Editing a minibinder against a bacterial YecA family protein

The target was a bacterial YecA family protein: MQFSEIQEILIKINSINDVAESHGVASGMLVANTTADQLDWIKQVMGEIEESDLPPDDVIELMGSWFNEIKNHLQDSNLRYELCLPDDDQTLEKRVTALQEWCRGFIMGIAMSGIKDFDELPEDTRDLISDFSRISAEEEFDLDNTDEAEIAYADISQYVRIGVLLINEELQPMKTTSTIH

The starting binder was: MRSSPEVSRRYLKILRELIQSNSSFVDAFLKALEELGIFDDDDEFLERQSPSQLKRIIVAVLKFFRRARR

All structures and binding outcomes here came from computational prediction, and none was measured.

The first candidate, with asparagine in place of binder Ser24 and tyrosine in place of Lys55, was predicted to bind worse than the starting sequence. Asn24 kept the hydrogen bond to target Asp155. Tyr55 leaned on target Leu166 but reduced the salt bridge with Glu170 to a hydrogen bond. Losing that charge may have mattered, though neither edit was tested alone.

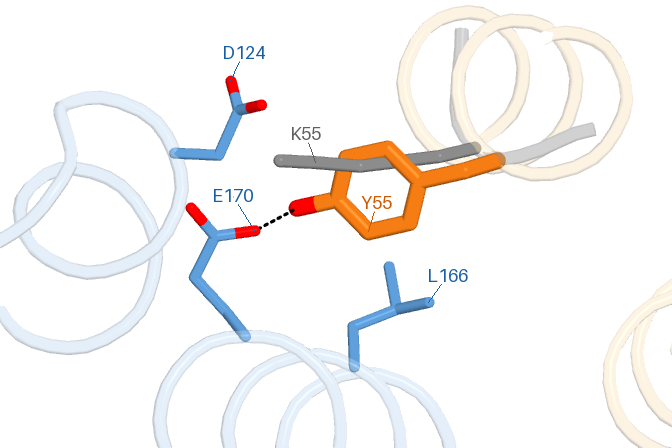
Tyrosine (orange) in place of binder Lys55 (gray), with target Asp124, Leu166 and Glu170 (blue). Each close-up shows one of several predicted models, with close polar atoms joined by dashes; a bond that most other predictions lack is treated as absent in the text.

With leucine in place of binder Phe25, predicted affinity fell. The ring had rested against target Asp155, Gln158 and Tyr159, whereas leucine reached only Gln158. The smaller side chain probably covered too little of this helix face.

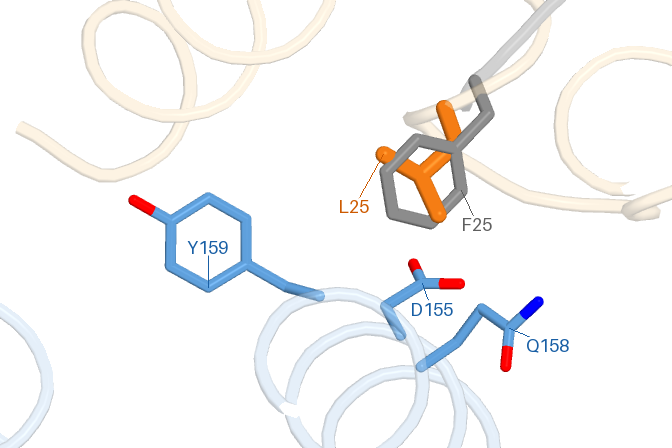
Leucine in place of binder Phe25, with target Asp155, Gln158 and Tyr159.

Isoleucine in place of both Phe25 and Leu62 of the binder ranked far worse. Both original residues had touched target Tyr159, so the edits may have disrupted a shared hydrophobic patch. The binder could not be placed reliably, leaving no new contacts to compare.

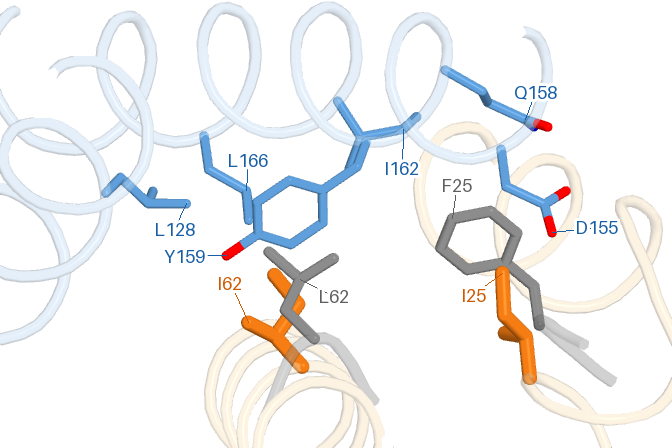
Isoleucines in place of binder Phe25 and Leu62, with target Asp155, Gln158, Tyr159 and Ile162.

Tyrosine in place of binder Arg10, together with isoleucine in place of Lys55, was predicted to be harmful. Arg10 had hydrogen-bonded to the target backbone at Leu74, Gln75 and Asp76 and paired with Glu169. Tyrosine instead lay against target Ser77, Leu79 and Met174, while Ile55 lost the Glu170 salt bridge and only grazed Leu166. Either loss of positive charge beside these glutamates could have contributed.

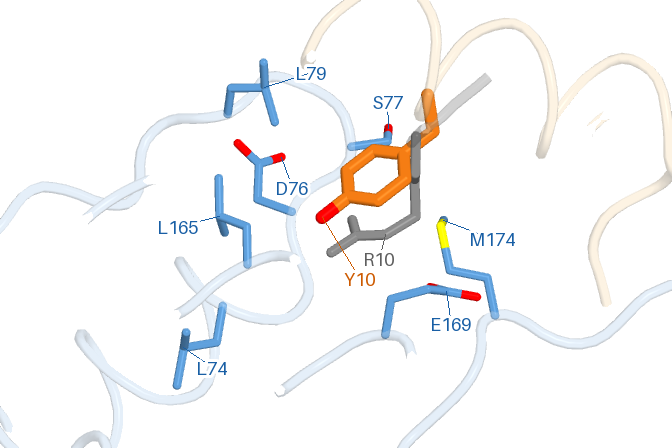
Tyrosine in place of binder Arg10, with target Ser77, Leu79, Glu169 and Met174.

Arginine in place of binder Val7, together with lysine in place of Arg66, was predicted to bind better, and this candidate became the parent sequence for further edits. The contacts did not explain the gain. Arg7, like valine, only brushed target Glu169. Lys66 kept the salt bridge to target Asp131, but lost a hydrogen bond to Tyr159 and sat near the like charge of Arg134.

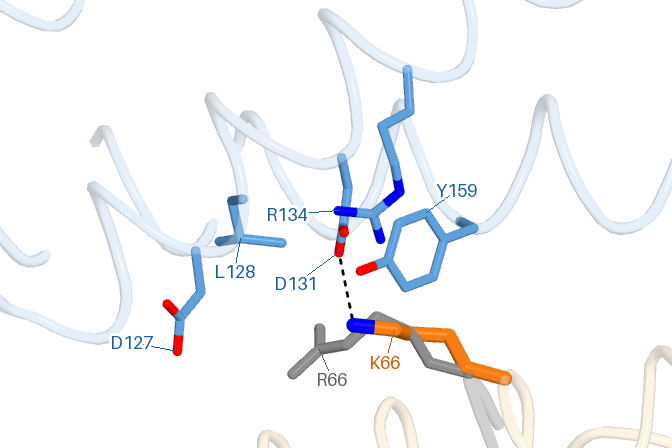
Lysine in place of binder Arg66, with target Asp131, Arg134 and Tyr159.

Isoleucine in place of binder Val59 left predicted affinity about the same and was not kept. Both side chains rested against target Asp124, and the extra carbon found no new partner.

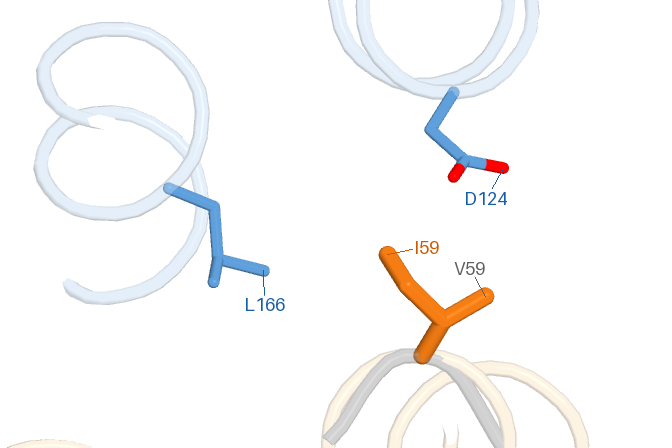
Isoleucine in place of binder Val59, with target Asp124 and Leu166.

A candidate with asparagine in place of both Lys55 and Leu62 was far inferior by the score, and gave no trustworthy binding arrangement. In the parent sequence, Lys55 paired with target Asp124 and Glu170, and Leu62 nestled against target Tyr159 and Ile162. A short, neutral, polar side chain was probably a poor substitute in one or both roles.

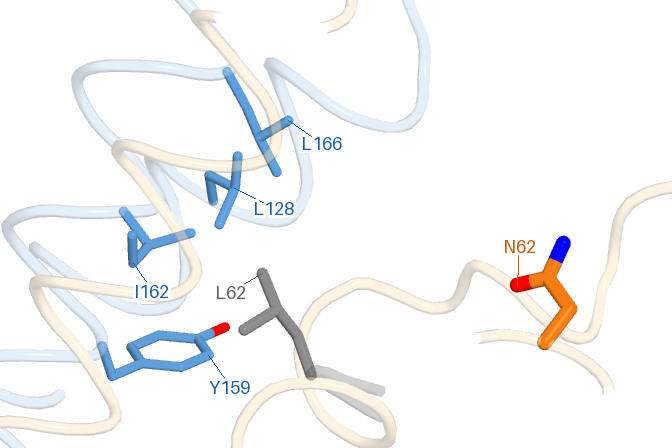
Asparagine in place of binder Leu62, overlaid on the parent pose, with target Leu128, Tyr159, Ile162 and Leu166.

With methionine in place of binder Ile14, predicted affinity rose, and the edit was carried forward. Methionine kept the contacts with target Leu79, Ile162 and Leu165 and also reached Leu166, suggesting that a longer, flexible chain fitted this hydrophobic surface better. Elsewhere, binder Arg7 gained a salt bridge to target Glu169 and contact with Met174, and binder Arg69 met target Ala152.

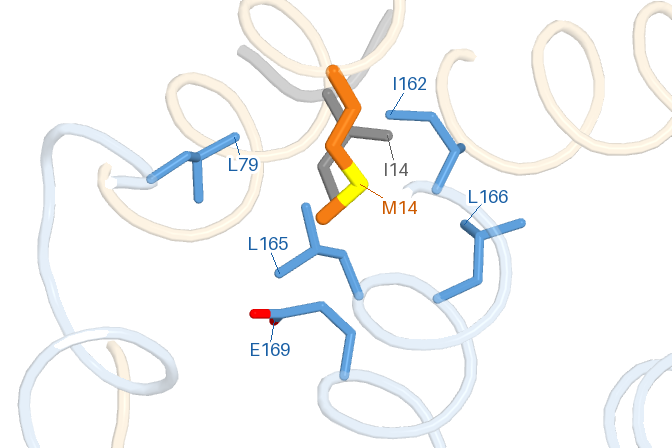
Methionine in place of binder Ile14, with target Leu79, Ile162, Leu165 and Leu166.

Leucine in place of binder Glu17 ranked about level with the parent sequence and was not adopted. It gave up the salt bridge to target Arg161, but touched Ile162 and made a backbone hydrogen bond to Gln158. The gains and losses may have cancelled.

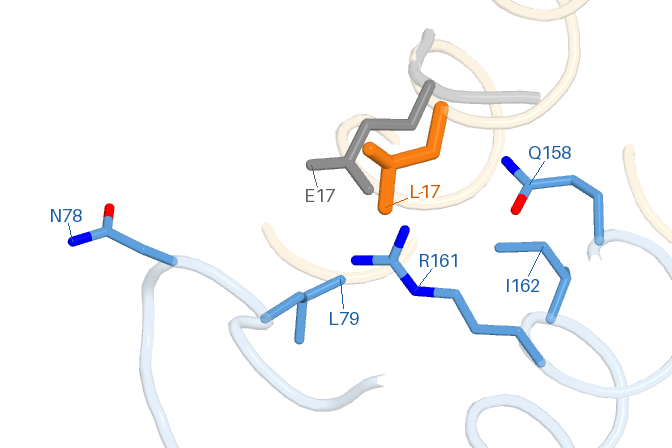
Leucine in place of binder Glu17, with target Gln158, Arg161 and Ile162.

Histidine in place of binder Arg10, combined with glycine in place of Lys66, ranked worse. Histidine hydrogen-bonded to target Glu169 but lost the salt bridge and the backbone bonds at Leu74 through Asp76. Glycine had no side chain to pair with target Asp131, and may also have loosened its own helix. The effects of the two edits could not be separated.

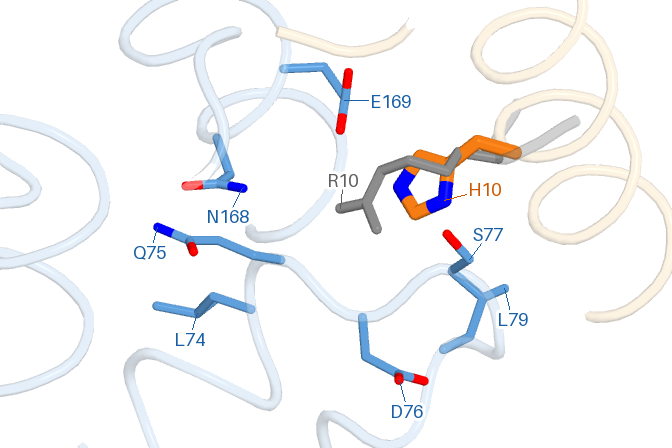
Histidine in place of binder Arg10, with target Leu74, Gln75, Asp76 and Glu169.

Methionine in place of binder Arg10 was predicted to be harmless but brought no gain, so arginine stayed. Methionine lost arginine's polar bonds yet still lay against target Leu79 and Glu169. Meanwhile, binder Arg2 shifted its hydrogen bond to the backbone of target Gln75, and binder Glu6 bonded to target Ser77. The retained packing and these neighbouring bonds may have compensated, so a charge at position 10 appeared dispensable.

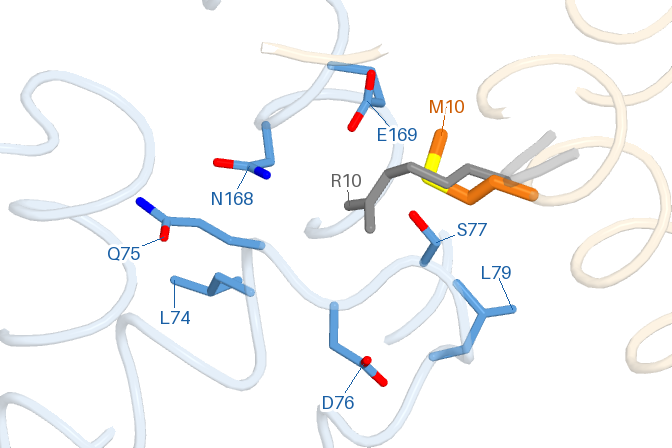
Methionine in place of binder Arg10, with target Gln75, Ser77, Leu79 and Glu169.

With serine in place of binder Arg2 and proline in place of Leu18, predicted affinity fell sharply, and no dependable complex emerged. Arg2 had bonded to target Gln75 and Glu169, and Leu18 had touched target Ile162. Proline lacks the backbone hydrogen that a helix uses and may have distorted the binder's first helix, although losing Arg2 could also have mattered.

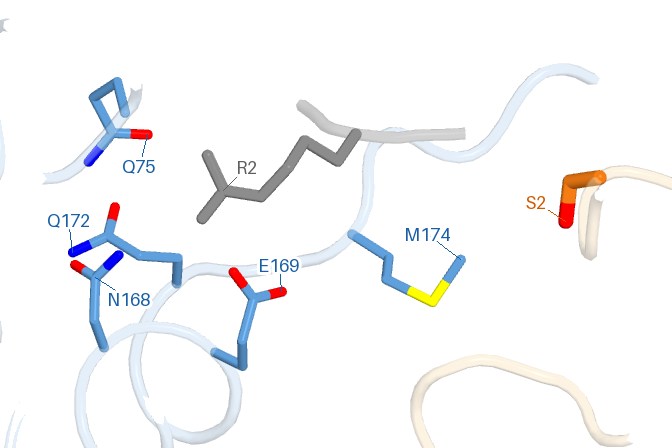
Serine in place of binder Arg2, overlaid on the parent pose, with target Gln75, Glu169 and Gln172.

Lysine in place of binder Arg10, along with arginine in place of Glu17, was inferior by the score. Lysine kept the salt bridge to target Glu169 but not the backbone bonds. Arg17 reached the backbone of target Leu79, but set a positive charge beside Arg161, where glutamate had formed a salt bridge. Since each position had tolerated a neutral residue, that repulsion was a plausible, unproven cause.

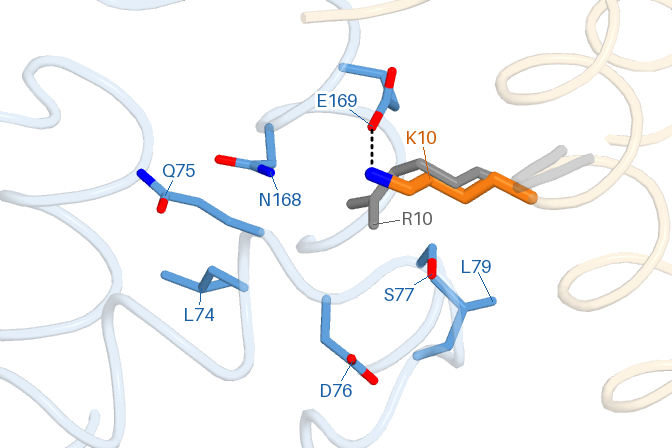
Lysine in place of binder Arg10, with target Ser77, Leu79 and Glu169.

Serine in place of binder Asn22, along with arginine in place of Lys55, was predicted to be helpful, and both edits entered the parent sequence. Ser22 preserved the hydrogen bond to target Asp155. Arg55 bridged target Asp124 and Glu170, rested on Leu166 and hydrogen-bonded to its backbone. Arginine's broad charged group may have suited this acidic spot, though a contribution from serine could not be excluded.

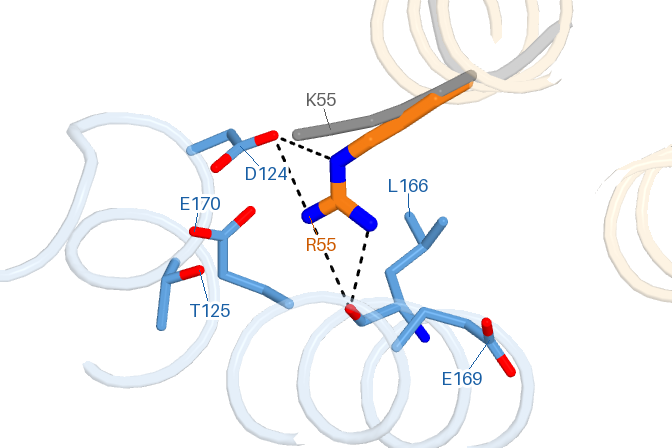
Arginine in place of binder Lys55, with target Asp124, Leu166 and Glu170.

A candidate with tyrosine in place of Phe25 was predicted to bind far worse. The binder shifted, and the ring left target Asp155, Gln158 and Tyr159 without finding a stable partner. Binder Tyr11 also lost target Leu166, and binder Met14 lost target Ile162. The site probably could not accommodate the added polar hydroxyl.

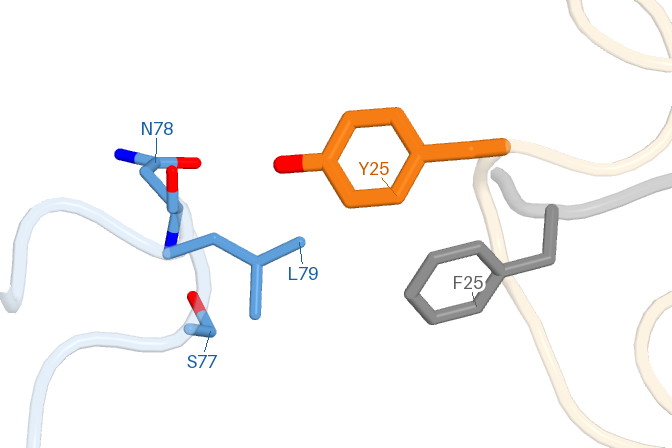
Tyrosine in place of binder Phe25, with the parent binder overlaid on the candidate's pose, and target Ser77, Asn78 and Leu79.

The best design ranked far better than the start and carried Arg7, Met14, Ser22, Arg55 and Lys66: MRSSPERSRRYLKMLRELIQSSSSFVDAFLKALEELGIFDDDDEFLERQSPSQLRRIIVAVLKFFKRARR

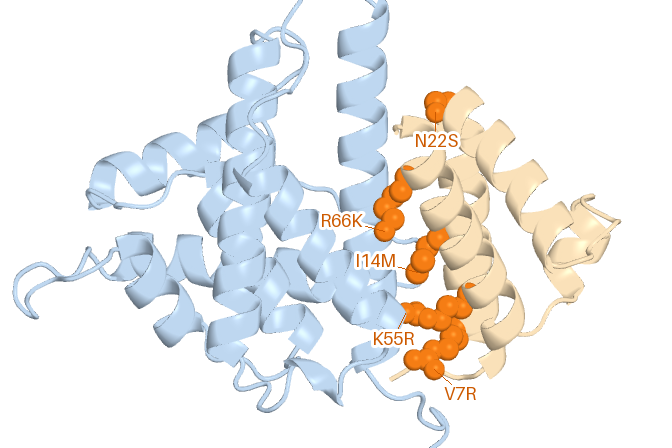
The final complex, with the target pale blue, the binder pale orange and the side chains changed from the start as orange spheres.

Overall, the predictions favored a hydrophobic center with charged partners around it. In the center, they favored binder Met14 against target Leu79, Ile162 and Leu165, and binder Phe25 against target Asp155, Gln158 and Tyr159. Binder Tyr11, Leu18, Ile58, Leu62 and Phe65 completed the packing over target Tyr159, Ile162 and Leu166, though none was edited alone.

At the rim, the favored design offered positive side chains to the target's acids: binder Arg2, Arg7 and Arg10 to Glu169, Arg55 to Asp124 and Glu170, and Lys66 to Asp131. Small polar residues at binder positions 22 and 24 hydrogen-bonded to target Asp155. Methionine at binder position 10, leucine at 17 and isoleucine at 59 were each tolerated.

The predictions disfavored both leucine and tyrosine at binder position 25. On the weaker evidence of paired edits, they also argued against replacing Leu62 with isoleucine or asparagine, removing the charge at 55 or 66, putting proline in the first helix, and placing a positive residue beside target Arg161.